The target was 4a-hydroxytetrahydrobiopterin dehydratase from Harpellales, or possibly one domain of it.

Target sequence: MSSLQPAVSKLTDEERNTLLQPLLKNGWNLCPDQDACYREFDFNSFTSVMGFLTLVSFKAEKLDHHPEWTNKHTHVYMKWSTHDANGLTKRDISMMNYINSLKLDLKN

The site comprised helical residues including L24 and K25, a loop stretch from G27 to Q34, and a strand surface bearing Y38, E40 and Y77. The binder was a 117-residue nanobody. Both chains are numbered sequentially, without an antibody numbering scheme.

Starting design: QVQLVESGGGLVQAGGSLRLSCAASGITFSTSNMAWYRQDPGKQRALVARIFARGFTVYDDSVKGRFTISRDNAKNTVHLQMNSLKPEDTAVYYCNASDPRRRGLYWGQGTQVTVSS

Predicted starting complex, target first:
Amino acid sequence: MSSLQPAVSKLTDEERNTLLQPLLKNGWNLCPDQDACYREFDFNSFTSVMGFLTLVSFKAEKLDHHPEWTNKHTHVYMKWSTHDANGLTKRDISMMNYINSLKLDLKN
Amino acid sequence: QVQLVESGGGLVQAGGSLRLSCAASGITFSTSNMAWYRQDPGKQRALVARIFARGFTVYDDSVKGRFTISRDNAKNTVHLQMNSLKPEDTAVYYCNASDPRRRGLYWGQGTQVTVSS
Repeated sequence: MSSLQPAVSKLTDEERNTLLQPLLKNGWNLCPDQDACYREFDFNSFTSVMGFLTLVSFKAEKLDHHPEWTNKHTHVYMKWSTHDANGLTKRDISMMNYINSLKLDLKN
Repeated sequence: QVQLVESGGGLVQAGGSLRLSCAASGITFSTSNMAWYRQDPGKQRALVARIFARGFTVYDDSVKGRFTISRDNAKNTVHLQMNSLKPEDTAVYYCNASDPRRRGLYWGQGTQVTVSS
């Protein structure tokens, strides 16, 4: 049985000010040529990377909204956008807020 | 190879000003998002200000109205004008560069800012 999901819309200007701006202040970057956010992570260990990606994977599957990522050694690049909306939506916001709620074992 | 070289840190009295500069090489500066971060002892680096490749800026709430980030694409430099400095602004400040096509976090060596009361 397939589930129906409501249509998703790009973030409005107001939503960008209230929902996106806090994320841009807290680790997330705008892509220069796409309506998308990305963040790069340098973890202390590969074990920490796998724990992080596992938690993100579980949440992504629960929300049916998945990132693009690349992992090399202890480095992770992760990008969020909503293909059907050709841009950022509240689904991207939800995932980025979830990630920011995690205690990340980052280098520094 | 990417290099980010900070300058302009130092000791200043409260209420004073400093201008930090970061010279970037080995990146495509025009498509890079540039930022200043600070680090307090025992803490992770925290964003102070970011200027995106297209000129949009974001600031930590504690520095809004006092700090201004700017970029000069012709000289491959990013600056942080720090006005009305307070003792709590004391930290090591790092230049940061990010370009989604290169993959990697790039950091400078850091420059110390010390604000005396």

All structures and outcomes described here were computed, not measured. Each variant was compared with the parent sequence, the best design up to that point, and substitutions always refer to the binder.

N33T, in CDR1, was a predicted gain for binding. Asparagine had hydrogen-bonded to the target's Y38 and L30 backbone. Threonine kept the first bond and traded the second for packing against target N29, while binder R50 gained a bond to the target's L24 backbone. The compact side chain probably let the surfaces settle together, and it entered the parent sequence.

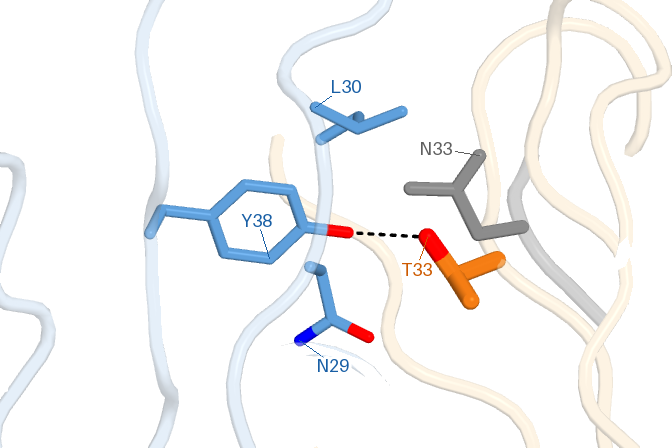
N33T beside target N29, L30 and Y38, with the old side chain in gray, the new in orange and target residues in blue. These views use one predicted model apiece and draw its polar contacts as dashes; some don't hold up in repeat predictions, and the text doesn't count them.

For S98D, in CDR3, the predicted outcome was a large loss of affinity. Serine had rested against target Y38 and bonded to it through the backbone. The variant had no reliable pose, perhaps because aspartate brought bulk and negative charge close to target E40.

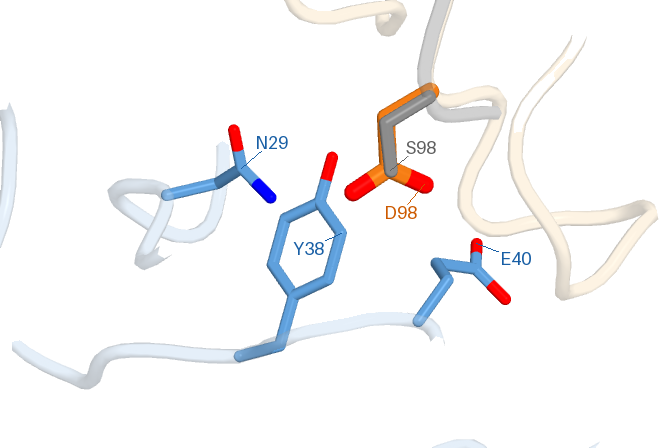
S98D laid onto the parent's pose, near target Y38 and E40.

T33Q was a probable impairment in the model. Glutamine still touched target N29 and restored the bond to the target's L30 backbone, but it packed against Y38 without hydrogen-bonding to it. Both amides had now fared worse than threonine, suggesting that a compact fit mattered more than reaching L30.

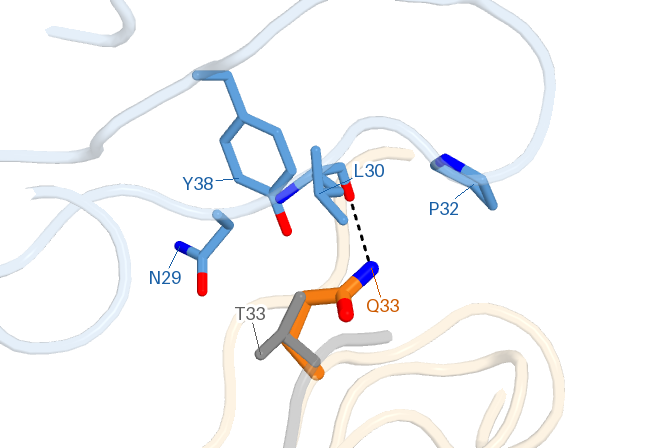
T33Q with target N29, L30, P32 and Y38.

Under F52Y, in CDR2, the interface was expected to become much weaker. Phenylalanine had nestled against target L24, N29 and L30, and tyrosine yielded no dependable complex. This largely nonpolar patch may have offered its hydroxyl neither room nor a partner.

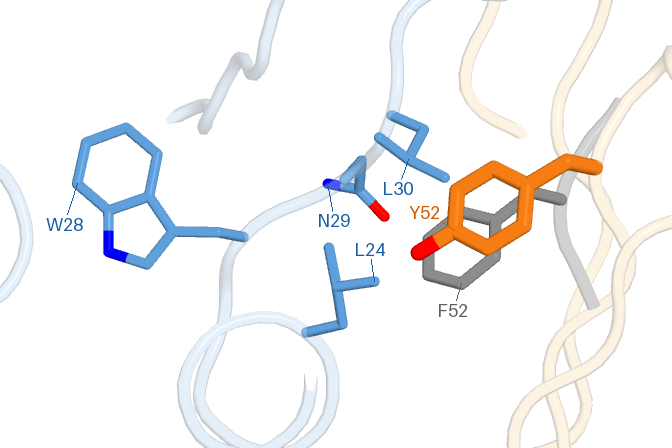
F52Y with target L24, W28, N29 and L30.

Once R50W was introduced in CDR2, the nanobody became a far weaker predicted binder. Arginine had hydrogen-bonded to the target's N29 and L24 backbone. The variant could not be placed with confidence, plausibly because a rigid indole cannot match arginine's reach and multiple donors.

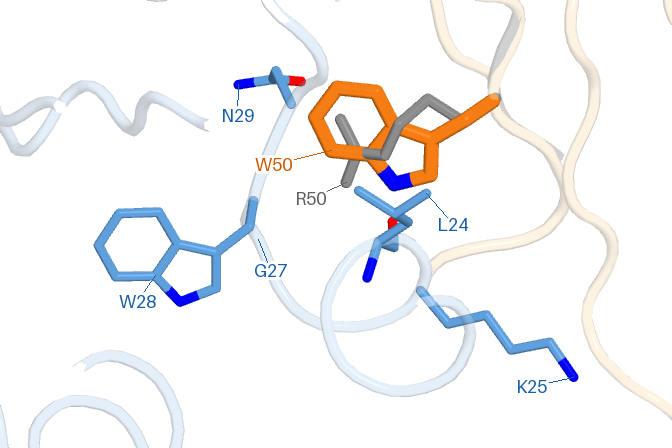
R50W laid onto the parent's pose, near target L24, G27 and N29.

S98R was a severe loss for computed binding. Serine's snug contact with target Y38 gave way to an uncertain pose. Since both charges had now been unfavorable here, limited space seemed the simpler explanation.

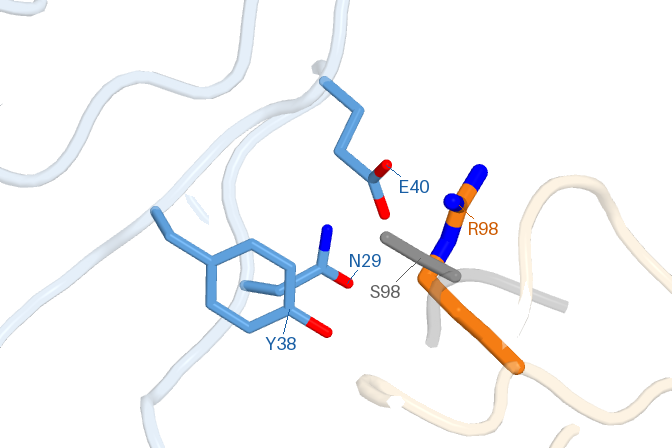
S98R with target N29, Y38 and E40.

For F56E, in CDR2, the prediction was a large gain of affinity. Phenylalanine had touched target L24 and L30, whereas glutamate touched only L30, so the contacts did not explain the result. A charged group may simply have suited a partly exposed position. E56 was carried forward.

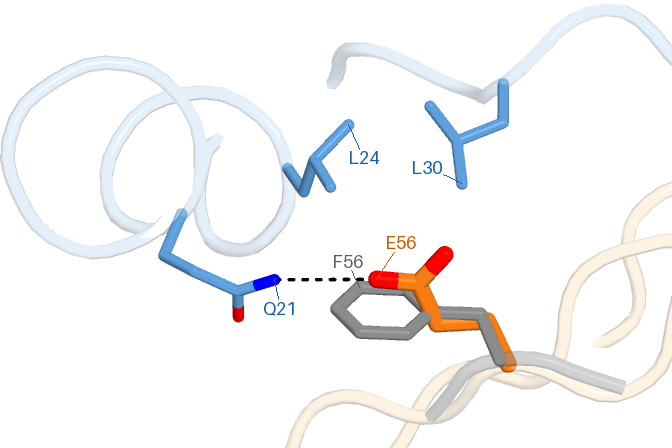
F56E with target Q21, L24 and L30.

T31I, in CDR1, was a likely setback for modelled binding. Both side chains lay against target P32. The extra nonpolar bulk won no new partner, and the contacts gave no clear reason for the decline.

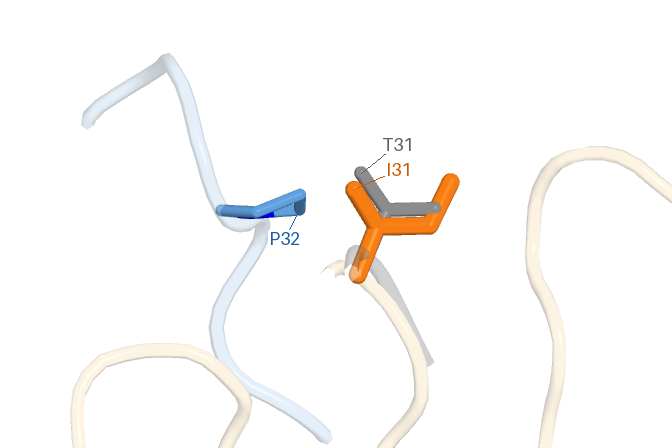
T31I beside target P32.

Under Y59G+R101Y+G104A, the interface was predicted to become stronger. In CDR2, position 59 only grazed target K25 before and after. In CDR3, tyrosine formed a hydrogen bond to target D33 where arginine had lacked a stable partner, and alanine preserved the backbone bond to target E40. Binder T33 added a backbone bond to target Y38, and binder R50 and P100 gained packing against target G27 and P32, respectively, although binder S98 lost a bond to E40. No substitution could be credited alone, and all three entered the parent sequence.

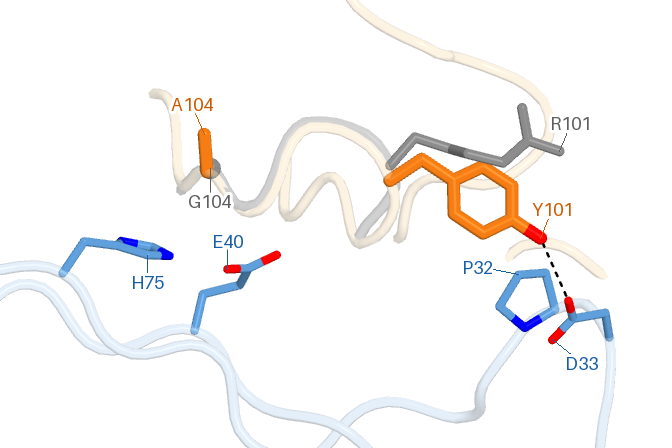
G104A and R101Y with target P32, D33, E40 and H75.

With P100N in CDR3, the nanobody became a much weaker binder in the model. Proline had sat against target P32 and Y38, and asparagine gave no credible pose. The ring probably supplied both a nonpolar surface and a restraint on the loop.

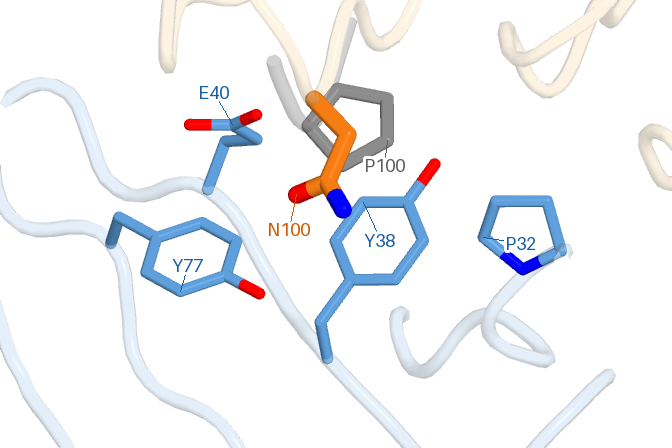
P100N laid onto the parent's pose, near target P32 and Y38.

F52W+R54M+Y101K was a heavy predicted loss for binding. Tryptophan retained phenylalanine's three partners, but methionine in CDR2 gave up arginine's bond to the target's P32 backbone, and lysine lost tyrosine's bond to target D33. The contacts newly acquired by binder T33, R50 and P100 also disappeared. The missing hydrogen bonds or the larger ring could have been responsible.

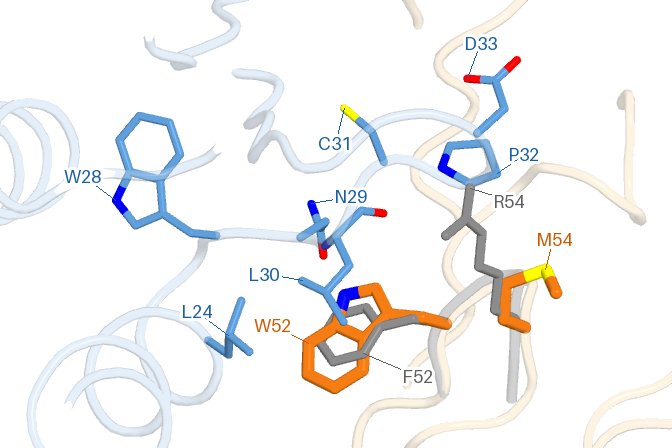
F52W and R54M with target L24, N29, L30 and P32.

For S98D+Y101R+A104G, the computed outcome was a steep fall in affinity. The parent's residues had bonded to target Y38, D33 and E40, respectively, but the variant had no trustworthy pose. S98D had done as much alone, so little could be learned about the two reversions.

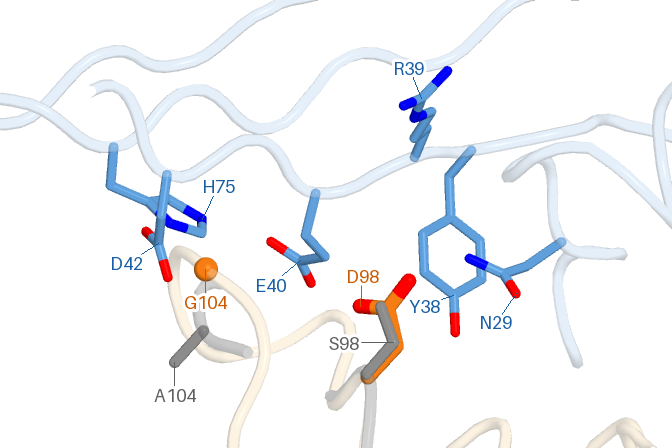
S98D and A104G laid onto the parent's pose, near target Y38, E40 and H75.

T31V+G59Y+A104L was probably a wash, according to the prediction. Valine still met target P32, tyrosine merely brushed target K25, and leucine kept the backbone bond to target E40, although binder T33 lost its backbone bond to target Y38. Unless opposing effects had cancelled, glycine at 59 was dispensable and position 104 had room for leucine. The parent sequence was retained.

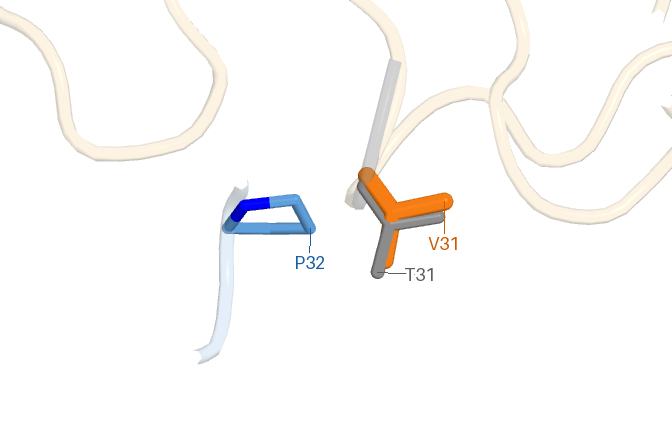
T31V beside target P32.

Under A104F, the modelled interface became much weaker. Phenylalanine kept the backbone bond to target E40 and added packing against target H75, but binder T33 lost its backbone bond to target Y38 and binder R50 its packing against target G27. The rigid ring may have shifted the binder in a way that the more adaptable leucine had not.

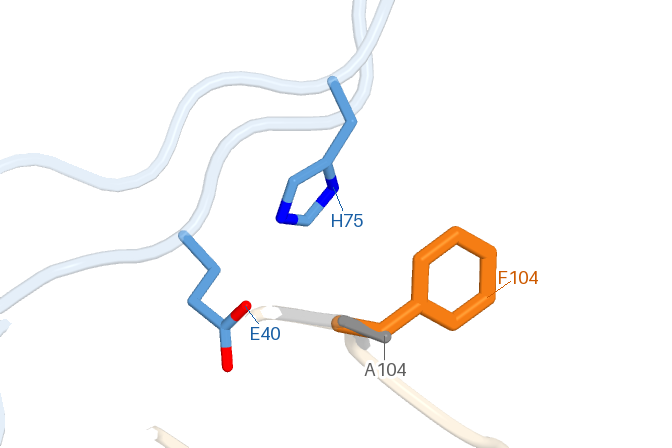
A104F with target E40 and H75.

Once T31K+R54A+D99Y was introduced, the nanobody was expected to bind far less tightly. Threonine and arginine had both engaged target P32, while the CDR3 aspartate had scarcely reached target E40. No convincing pose emerged. Removing arginine's hydrogen bond was one possible cause, but the three effects were inseparable.

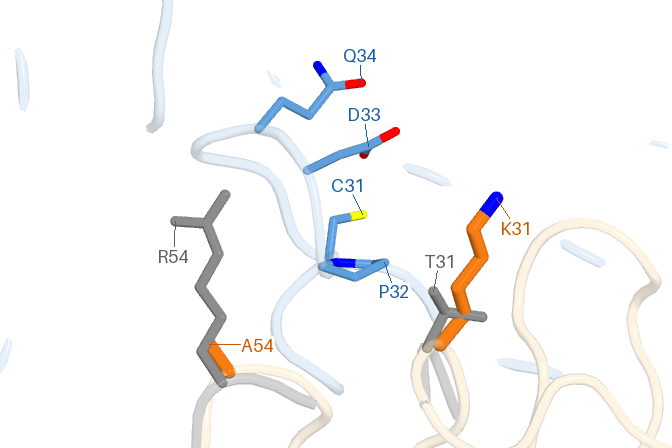
R54A and T31K laid onto the parent's pose, near target P32, D33 and Q34.

P100S was a major loss for predicted binding. Serine still touched target Y38 but no longer P32. Binder T33 lost its backbone bond to Y38, and binder R54 its bond to the P32 backbone. As with asparagine, the result suggested that proline helped hold the surrounding interface in register.

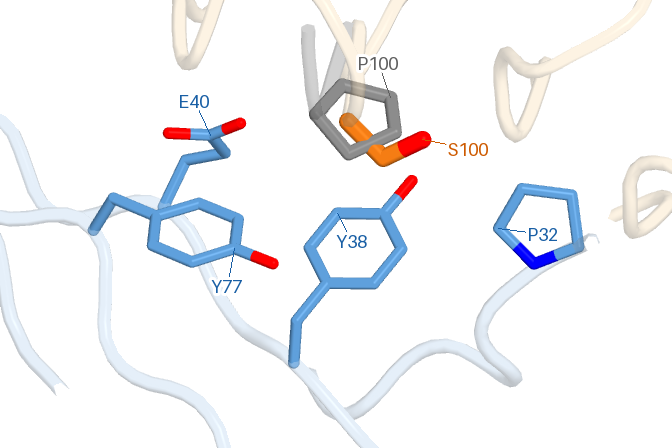
P100S with target P32, Y38, E40 and Y77.

For F52L, the predicted outcome was a sharp loss of affinity. Leucine reached target N29 and L30 but not L24. Binder S98 regained its bond to target E40, yet binder T33, R54 and E56 each lost a contact. Hydrophobicity alone was apparently insufficient without phenylalanine's size and flat shape.

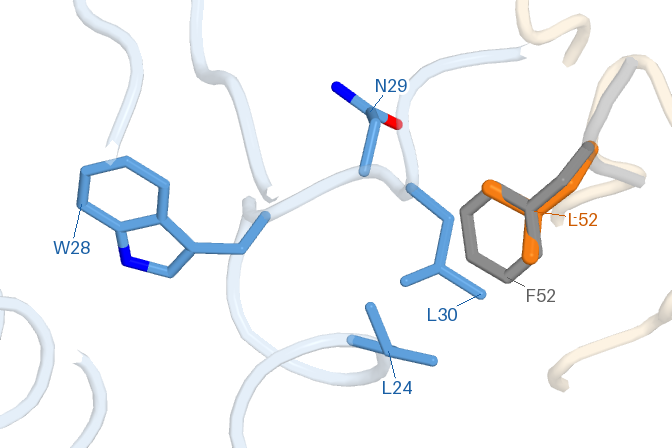
F52L with target L24, W28, N29 and L30.

T31I+F52E+P100G was a probable and severe impairment in the model. It replaced side chains that had packed against target L24, N29, L30, P32 and Y38, and left the pose unresolved. Burying a charge at 52 and loosening the loop at 100 were both plausible causes, and T31I had already been unfavorable alone.

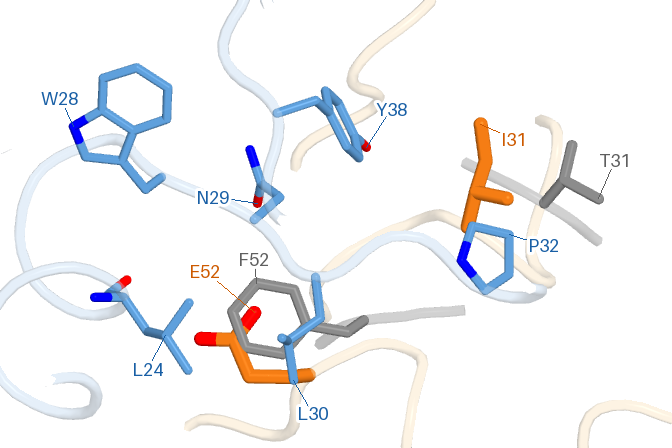
F52E and T31I with target L24, N29, L30 and P32.

Under R50W+G59D+L105A, the interface was expected to weaken greatly. In the parent, arginine bonded to target N29 and the backbones of L24, G27 and W28, glycine hardly touched target K25, and the CDR3 leucine lay against target E40. The variant had no secure pose, as with R50W alone, so the other substitutions could not be judged.

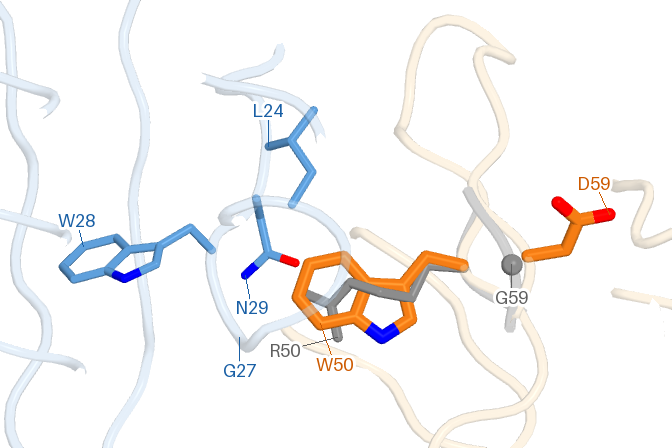
R50W and G59D laid onto the parent's pose, near target L24, G27, W28 and N29.

The best design overall was N33T+F56E+Y59G+R101Y+G104A. It had a confidently modelled interface and was predicted to bind far better than the starting design.

Final design: QVQLVESGGGLVQAGGSLRLSCAASGITFSTSTMAWYRQDPGKQRALVARIFARGETVGDDSVKGRFTISRDNAKNTVHLQMNSLKPEDTAVYYCNASDPYRRALYWGQGTQVTVSS

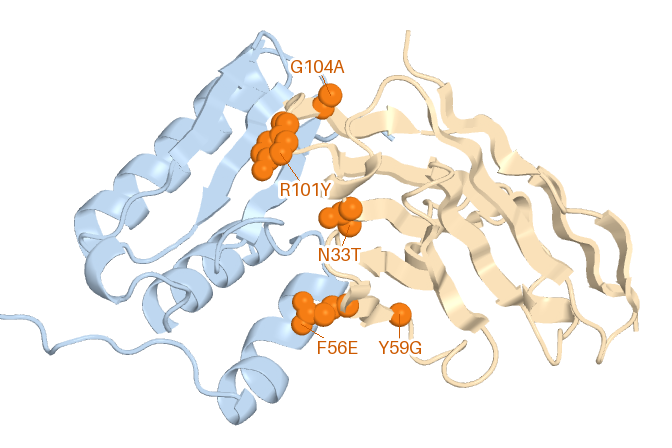
The final complex, with the target in pale blue, the binder in pale orange and side chains that differ from the start as orange spheres.

Against this target, the predictions favored a closely fitted core. Binder R50 supplied hydrogen bonds to target N29 and the nearby backbone, and binder F52 covered target L24, N29 and L30. Around target Y38, the model preferred a compact threonine at binder position 33, a small serine at 98 and proline at 100, which also met target P32.

At the margins, glutamate was much preferred to phenylalanine at binder position 56. The favored design also paired binder R54 with the target's P32 backbone, binder Y101 with target D33, and binder D61 and R103 with target K25 and E68 through salt bridges, though none of these was tested alone. The predictions argued against tryptophan at binder position 50, replacements for F52 or P100, larger charged residues at 98, amides at 33, isoleucine at 31 and phenylalanine at 104.